The starting design was an antibody Fv set against methylglyoxal synthase from Clostridia.

Target: MNVGLVAHDAKKMLMQNLCIAYQDILRKHTLYATATTGKVIEEVTNLSIHKFQVGHFGGMHQIGALIQNNEIDLLIFLQDPDNKQRTQGFYDVLNLCDKHNIPCATNLPTAEALIMALDRGDLDWREMYK

Starting design: VH: EVQLQQSGPDLVKPGASVKISCKTSGYSSIYFYFHWVKQSHGKSLEWIGGILLYFGEASYNQKFKDKATMTVDKSSSTGYMELRSLTSEDSAVYYCTRSPTMDSYEQYFEYWGQGTLVTVSS VL: DIQMTQTTSSLSASLGDRVTITCSASQGIDKALNWYQQKPDGTVKLLIYYASQLQSGVPSRFSGSGSGTDYSLTISNLEPEDIATYYCQQGYSYPRTFGGGTKLEIK

A model of the two together, with the target as the first chain:
């Protein structure tokens, strides 16, 4: 399964903690992340992450393209609810997930629940739509 | 609110080096880029480069890669830019600015320092 | 490198006017276009990011629009504090590049 990992800047330490806790599950899958999110995860885990390049088209556009092509099976996007300047890009990503029936977690409890569902095979139905 | 305080103006001789500091104050995430921008008198703004505070990883405008060196001190949330082998062409105001990490759709410069005047005299 | 062009280098308008400043990119930048205000004292502020998103604390009389290569900043109901130079900047690819600036003067 292809798993996207994104965290707003205030949530990057929370993303590190999540990935430490579930790395035995996550390592079984193909992981994509935006550049800085991917680097902070790799700092504290042994996960292999496909990181998008800095400086050419922002990382949200790159993950958005995979979502639009139905190539992401689970998105974990730990958002900052106190960020009054959230970009249209955040909302566009959520809308793309809804358009492709992609499970999406925007907070820690939902992310944990969906990672456990991933490990149980509850998301394997996505292969029938590709 | 986040504020960027730059070091004061410098008058320097040709061939010397100068190091400009930029200190972040106010509550903020530790995940951001410092960027440096040059403005020669009466001219537009030129991006020199950006450096990620957390990992110290820098990207330079090719035009400035042999002129500027950016460094950071994560513990004090301070960025530095050293300009070397100064000539009169380096006389300018230098701004520090911040952007979020590249986890957004694009890169914008959210907070700006007051600018530092560097004057290279003969 | 992506070249950013502001063809109007200076502009005069009356208080209360609607003013539009334009910016074009040498290639498509997918709305990765930002606007900055530089006051005469050198102070620089972000006004608009992602072509149309208003930065916190910026008055609602400022707005941005555009897509592809062509972008604009509009100031409705011009006020005295709007005397400044306005720069566009692309955040699409490295190196980040700025337009030449448009100086706004009030008659």
């Amino acid at each position: 399964m292809n798993v996207g990992l994104v965290a707003h800047d205030a949530k990057k330490m929370l993303m590190q903690n999540l990935c430490i806790a579930y790395q035995d599950i996550l390592r079984k899958h193909t992981l994509y992340a935006t550049a800085t999110t991917g680097k902070v995860i790799e700092e504290v885990t042994n996960l292999s992450i496909h990181k998008f390049q800095v400086g050419h088209f922002g990382g949200m556009h790159q993950i958005g393209a995979l979502i639009q092509n139905n190539e992401i099976d689970l998105l974990i996007f730990l958002q900052d609810p106190d960020n009054k300047q959230r970009t249209q890009g955040f909302y566009d990503v959520l809308n793309l997930c809804d358009k492709h029936n992609i499970p999406c977690a925007t907070n820690l409890p939902t992310a944990e629940a969906l990672i456990m569902a991933l490990d149980r095979g509850d998301l394997d139905w996505r292969e029938m739509y590709k | 609110e986040v504020q960027l305080q730059q070091s004061g103006p410098d008058l320097v001789k040709p061939g010397a080096s100068v190091k400009i500091s930029c200190k972040t104050s106010g509550y903020s995430s530790i995940y951001f880029y410092f960027h440096w921008v040059k403005q020669s008198h009466g001219k537009s703004l030129e991006w020199i480069g950006g450096i990620l505070l957390y990992f110290g990883e820098a990207s330079y405008n090719q035009k400035f890669k042999d002129k500027a060196t950016m460094t950071v001190d994560k513990s004090s949330s301070t960025g530095y830019m050293e300009l070397r082998s100064l000539t009169s062409e380096d006389s300018a105001v230098y701004y520090c600015t911040r952007s979020p990490t590249m986890d957004s759709y694009e890169q914008y410069f959210e907070y700006w320092g007051q600018g530092t005047l560097v004057t290279v005299s003969s | 490198d992506i070249q950013m062009t502001q063809t109007t280098s200076s502009l005069s308008a009356s208080l209360g006017d609607r003013v539009t400043i334009t910016c074009s990119a040498s290639q498509g930048i997918d709305k990765a276009l930002n606007w900055y205000q530089q006051k005469p004292d050198g102070t620089v502020k972000l006004l608009i990011y992602y072509a149309s998103q208003l930065q916190s604390g910026v008055p609602s009389r400022f707005s941005g629009s555009g897509s592809g290569t062509d972008y604009s900043l509009t100031i409705s109901n011009l006020e005295p504090e709007d005397i400044a130079t306005y720069y566009c900047q692309q955040g699409y690819s490295y190196p980040r590049t700025f337009g030449g600036g448009t100086k706004l003067e009030i008659k």

Every structure and outcome here was computed, and no affinity was measured. Numbering is sequential along each chain, not an antibody scheme. Binder residues are marked heavy or light, and all others are the target's.

Heavy CDR-H3 sat centrally, with heavy D103 salt-bridged to K12, heavy M102 against V54, and heavy Y105 among M60, H61, G89 and V93. Heavy Y31 lay over D9, K12 and V40, and heavy F55 covered the helical residues K39, V40 and E43. The light chain met the V54–F57 stretch, Q85 and Q88.

## Step 1: light Y94L

The predicted binding verdict on light Y94L was a large improvement. Leucine kept the tyrosine's contacts with V54 and G55, and the backbone hydrogen bonding of CDR-L3 extended from G55 to H56. Elsewhere, heavy S29 replaced heavy T101 in bonding to D9. The smaller side chain may have let the loop settle better along the target backbone. This became the running best.

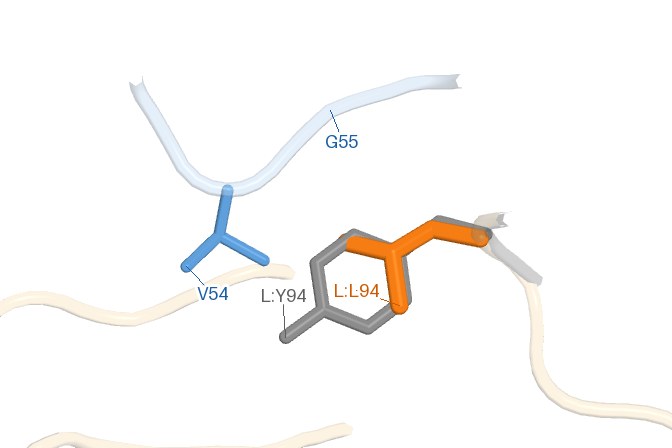
Light Y94L near target V54 and G55 (blue), with the old side chain (gray) overlaid on the pose of the new one (orange). Only one of the repeated predictions is pictured each time, with dashes for its possible hydrogen bonds; a bond that most other predictions lack is treated as absent in the text.

## Step 2: heavy M102D

The heavy M102D variant's modelled grip was tighter than before. Methionine had leaned on V54. Aspartate instead nestled against T34, A35, G58 and G59, hydrogen-bonding to the T36 side chain and the backbone of A35 and T36, while keeping the backbone bond to M60. Exposed amides at the start of a helix suit a short carboxylate, which probably explained the gain. The edit was carried forward.

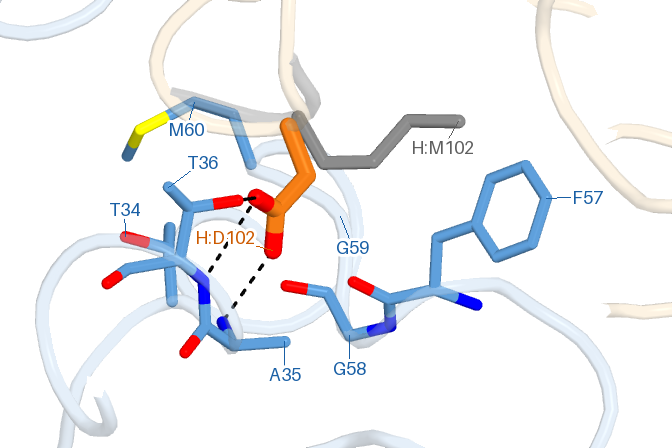
Heavy M102D with target T34–T36 and F57–M60.

## Step 3: light G91S

Against this target, light G91S was predicted to be a worse binder than the running best. Both glycine and serine only grazed H61, and heavy D102 lost contact with G59. These small shifts did not clearly explain the result. Glycine stayed.

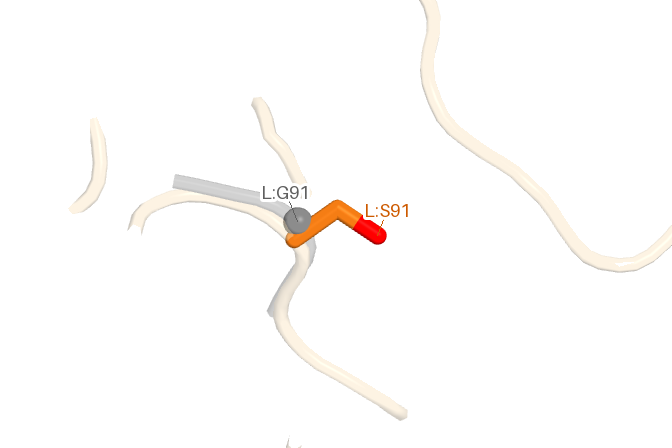
Light G91S, with no target residue near enough to draw.

## Step 4: heavy A58M, D102L, S104M; light Y50D

With heavy A58M, D102L and S104M plus light Y50D, computed recognition of the target was far poorer. The pose moved, and heavy L102 turned to V54, its hydrocarbon side chain unable to bond to A35 or T36. Heavy 104 traded R86 for H8, light 50 lost Q88, G89 and D92, and heavy 58 remained off the interface. No single edit could be blamed, and none was kept.

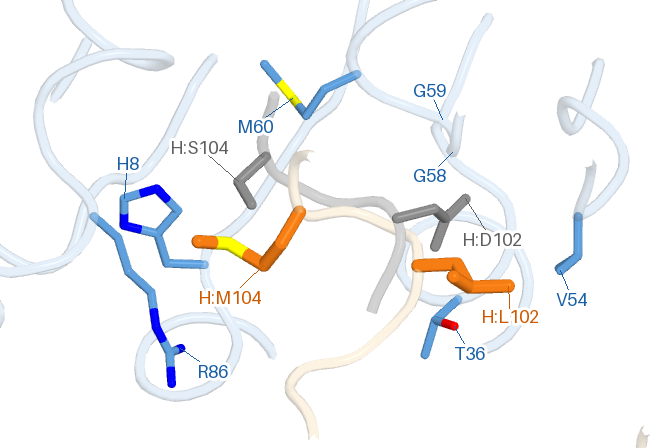
Heavy D102L and S104M with target H8, T36, V54, G58–M60 and R86.

## Step 5: heavy I30K, L52E, L53H; light D30G

Heavy I30K, L52E and L53H with light D30G gave a likely better binder than the running best, by prediction. Heavy L52 had only brushed T36, whereas glutamate formed a salt bridge with K39. Heavy 30 and 53 made no lasting contact before or after, and light G30 came just within reach of H61. The new charge pair was the most plausible cause, though it was not tested alone. All four edits entered the running best.

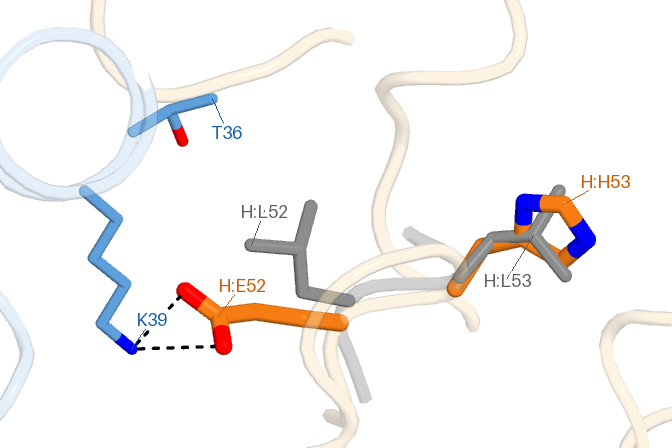
Heavy L52E and L53H with target T36 and K39.

## Step 6: light Y49T

For light Y49T, the computed verdict was that binding worsened sharply. This framework tyrosine had rested against Q85, while threonine held no stable contact, probably because it was too short. Farther away, the bonds from heavy Y33 to T36 and heavy D102 to M60 disappeared, although some new packing formed. Tyrosine stayed.

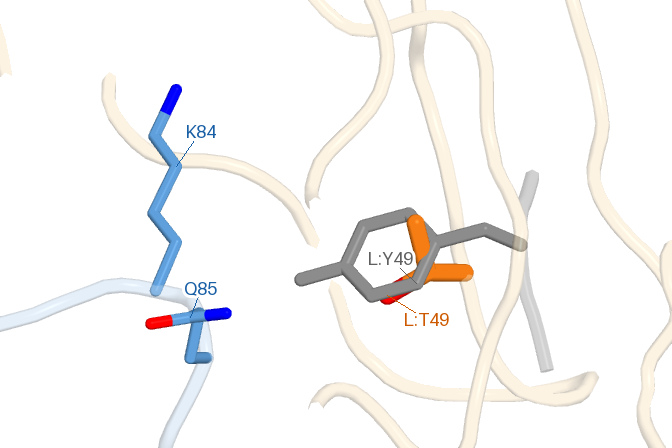
Light Y49T with target K84 and Q85.

## Step 7: heavy F55L, S59L, D102I; light K31Y

With heavy F55L, S59L and D102I plus light K31Y, the predicted grip was much looser. In a shifted pose, heavy I102 and the newly engaged heavy L59 both met V54, and the aspartate's hydrogen bonds were gone. Heavy 55 gave up V40 and E43 for T36, and light 31 lost its salt bridge to D92. Added hydrophobic contact apparently could not repay these losses. The set was dropped.

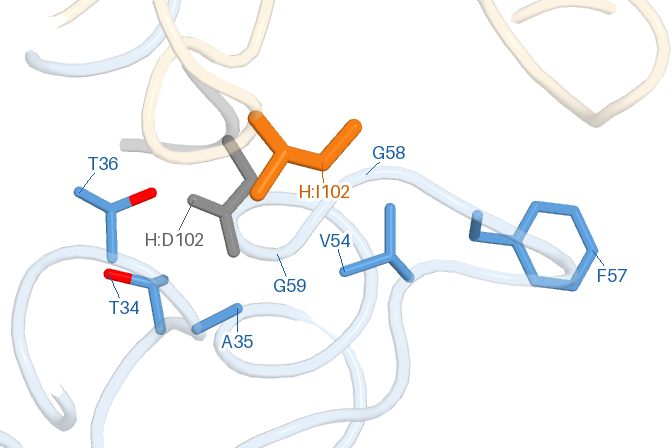
Heavy D102I with target T34–T36, V54 and F57–G59.

## Step 8: heavy Y31D, E106D, Q107L; light Y50G

The variant with heavy Y31D, E106D and Q107L and light Y50G was modelled as a far worse binder than the running best. It could not be placed reliably, so its contacts were unknown. Previously, heavy Y31 had covered D9, K12, T36 and V40, heavy E106 and light Y50 had both engaged Q88 and G89, and heavy Q107 had skimmed F57 and H61. Removing rings and putting an acid near D9 may both have hurt. Nothing was kept.

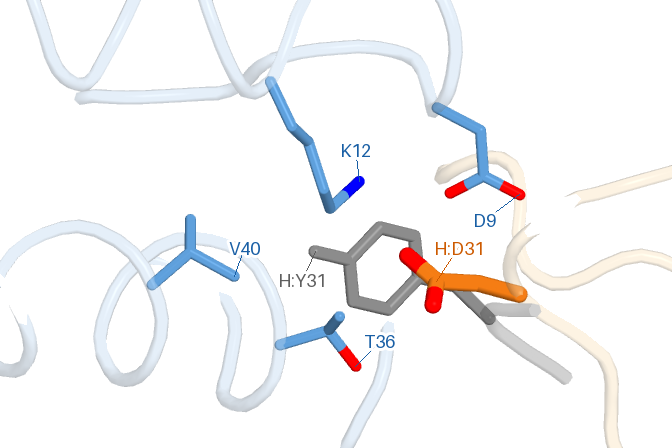
Heavy Y31D with target D9, K12, T36 and V40.

## Step 9: heavy Y31A

In the heavy Y31A variant, predicted recognition was far poorer. The ring's spread over D9, K12, T36 and V40 gave way to just a backbone hydrogen bond with D9. Neighbouring heavy S29 and Y33 also lost their hydrogen bonds, suggesting that the tyrosine both covered this surface and positioned CDR-H1. The edit was discarded.

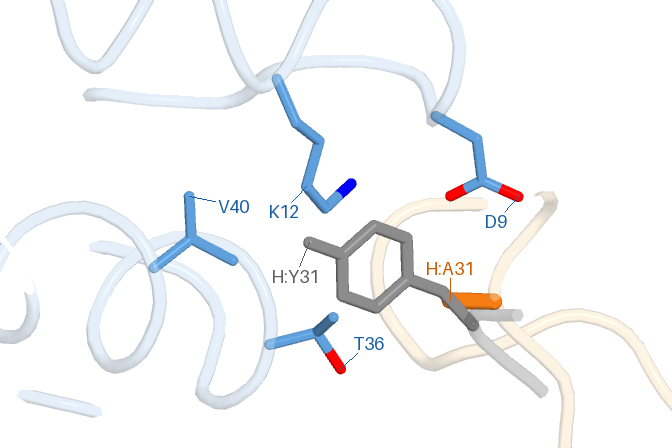
Heavy Y31A with target D9, K12, T36 and V40.

## Step 10: heavy F55L

Heavy F55L alone was expected to bind much more poorly than the running best. Phenylalanine had spanned K39, V40 and E43, but leucine reached only K39, and the salt bridge from heavy E52 to that lysine broke. Hydrophobicity alone seemed insufficient on this helix face. Phenylalanine stayed.

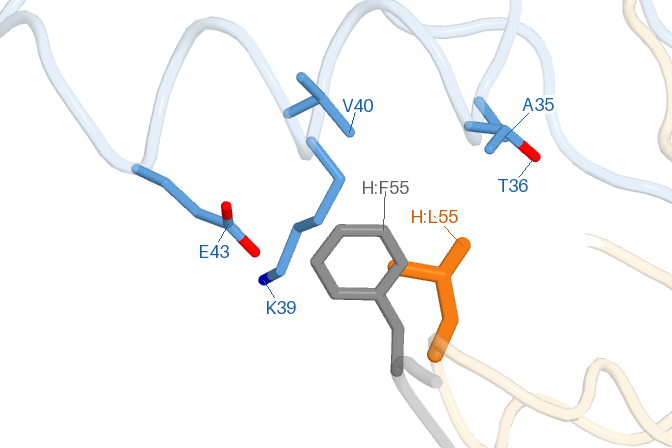
Heavy F55L with target A35, T36, K39, V40 and E43.

## Step 11: heavy D102E, E106P; light G30N, R96Y

The modelled verdict on heavy D102E and E106P with light G30N and R96Y was greatly worsened binding. Glutamate at heavy 102 preserved the bonds to A35 and T36, though not to M60. Proline at heavy 106 lost R86, Q88 and G89, light 96 left F57, and light 30 lost its faint touch on H61. With heavy 102 still largely engaged, much of the damage may have come from the other edits. The set was dropped.

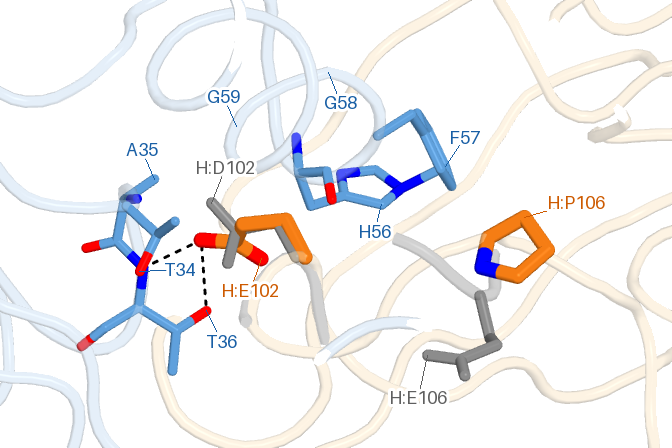
Heavy D102E and E106P with target T34–T36 and H56–G59.

## Step 12: heavy F55S

The heavy F55S variant's computed grip was looser than before. Serine lost V40 and E43 but stayed against K39 and hydrogen-bonded to it, while heavy Y54 picked up V40 and heavy E52 bonded to T36. That compensation may explain why serine cost less than leucine had. The running best was unchanged.

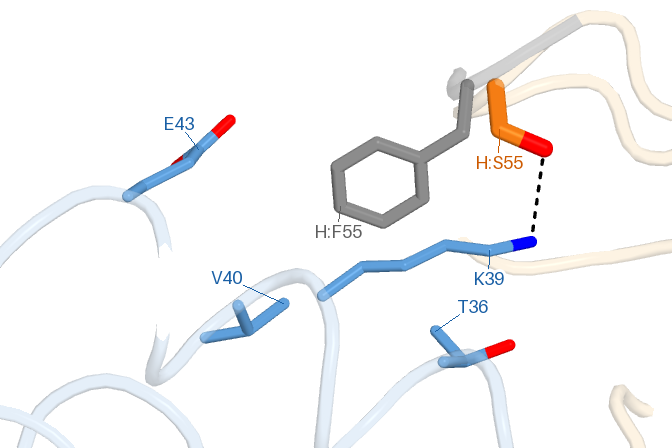
Heavy F55S with target T36, K39, V40 and E43.

## Step 13: heavy Y54K, F55E, D103H, E110Q

Heavy Y54K, F55E, D103H and E110Q together made a far worse predicted binder than the running best. No dependable pose emerged. Before the edits, heavy D103 had paired with K12 and bonded to T34 and T37, heavy Y54 and F55 had engaged E43, and heavy E110 had bonded to Q85. Losing the K12 partner or placing an acid beside E43 could have contributed. None of the edits was retained.

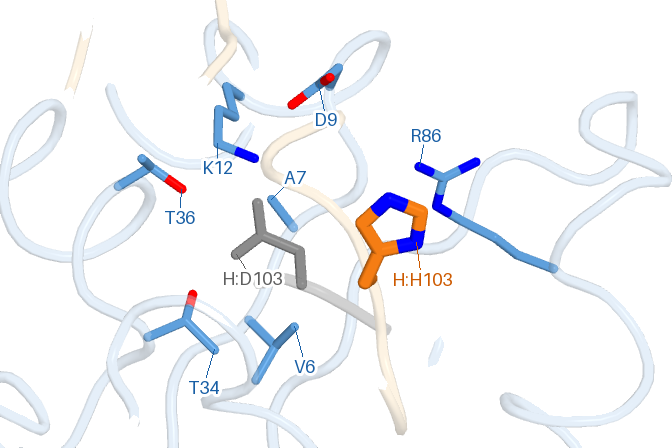
Heavy D103H with target D9, K12, T34, T36 and R86.

## Step 14: heavy T101S, Y105F, E106D; light G91S

With heavy T101S, Y105F and E106D plus light G91S, modelled recognition was much poorer. Heavy F105 still lay against M60, H61 and G89 but lost D92, V93 and the hydrogen bond to H61. The shorter acid at heavy 106 no longer bonded to the Q88 and G89 backbone, perhaps for lack of reach. Heavy 101 switched its bond from R86 to D9, and light S91, already unfavorable alone, made no stable contact. The set was discarded.

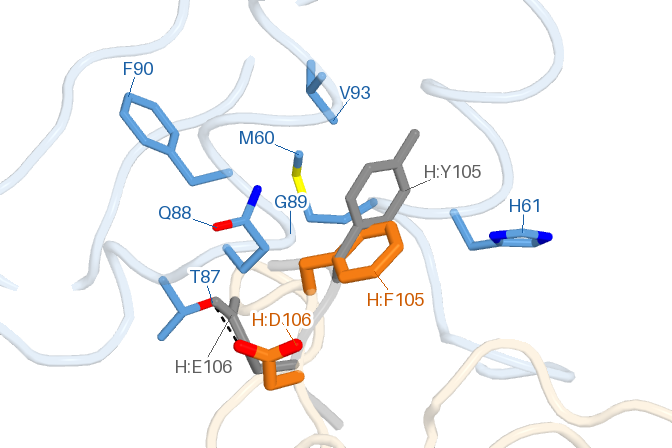
Heavy Y105F and E106D with target M60, H61, T87–F90 and V93.

## Step 15: heavy E57D, D102P, S104G, E106P

Heavy E57D, D102P, S104G and E106P were predicted to give a far poorer binder than the running best. Heavy D57 kept the K39 salt bridge, but the pose changed. Heavy P102 moved to V54 and G58, heavy P106 left R86, Q88 and G89 for F57, and heavy G104 only skimmed R86 and its surroundings. The prolines removed hydrogen-bonding carboxylates and may also have reshaped CDR-H3. These edits were dropped.

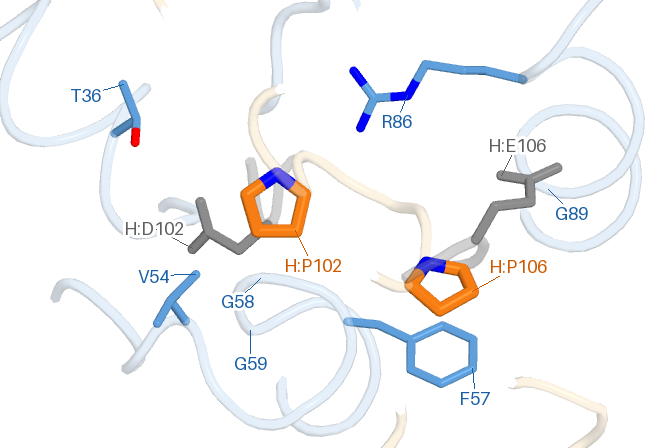
Heavy D102P and E106P with target T36, V54, F57–G59, R86 and G89.

## The resulting design

The overall best came from step 5 and was predicted to bind far better than the start. It carried heavy I30K, L52E, L53H and M102D, and light D30G and Y94L.

Final design: VH: EVQLQQSGPDLVKPGASVKISCKTSGYSSKYFYFHWVKQSHGKSLEWIGGIEHYFGEASYNQKFKDKATMTVDKSSSTGYMELRSLTSEDSAVYYCTRSPTDDSYEQYFEYWGQGTLVTVSS VL: DIQMTQTTSSLSASLGDRVTITCSASQGIGKALNWYQQKPDGTVKLLIYYASQLQSGVPSRFSGSGSGTDYSLTISNLEPEDIATYYCQQGYSLPRTFGGGTKLEIK

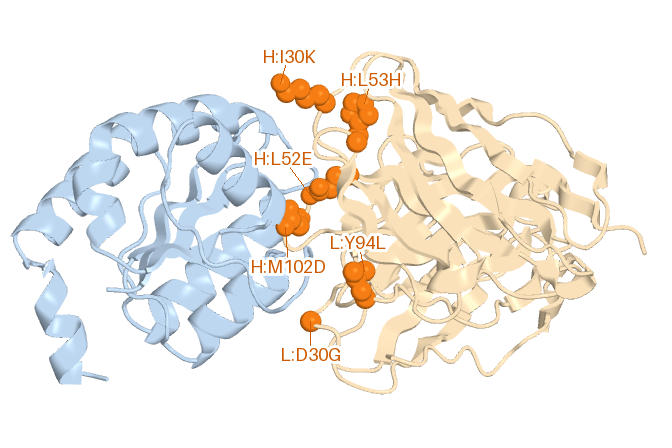
The whole final complex, with the target pale blue, the binder pale orange and side chains changed from the start as orange spheres.

The predictions favored an acidic CDR-H3 flanked by aromatic side chains. Single edits supported aspartate at heavy 102 for A35 and T36, tyrosine at heavy 31 over D9, K12 and V40, phenylalanine at heavy 55 across K39, V40 and E43, and tyrosine at light 49 against Q85. In CDR-L3 they favored smaller residues: leucine over tyrosine at light 94, and glycine over serine at light 91.

Grouped edits gave weaker support to glutamate at heavy 52 for K39, aspartate at heavy 103 for K12, glutamate at heavy 106 for the Q88 and G89 backbone, and tyrosines at heavy 105 and light 50. The predictions argued against trimming the rings at heavy 31, heavy 55 or light 49 and, less certainly, against hydrophobic residues or proline in place of the CDR-H3 acids that bonded to the target's backbone.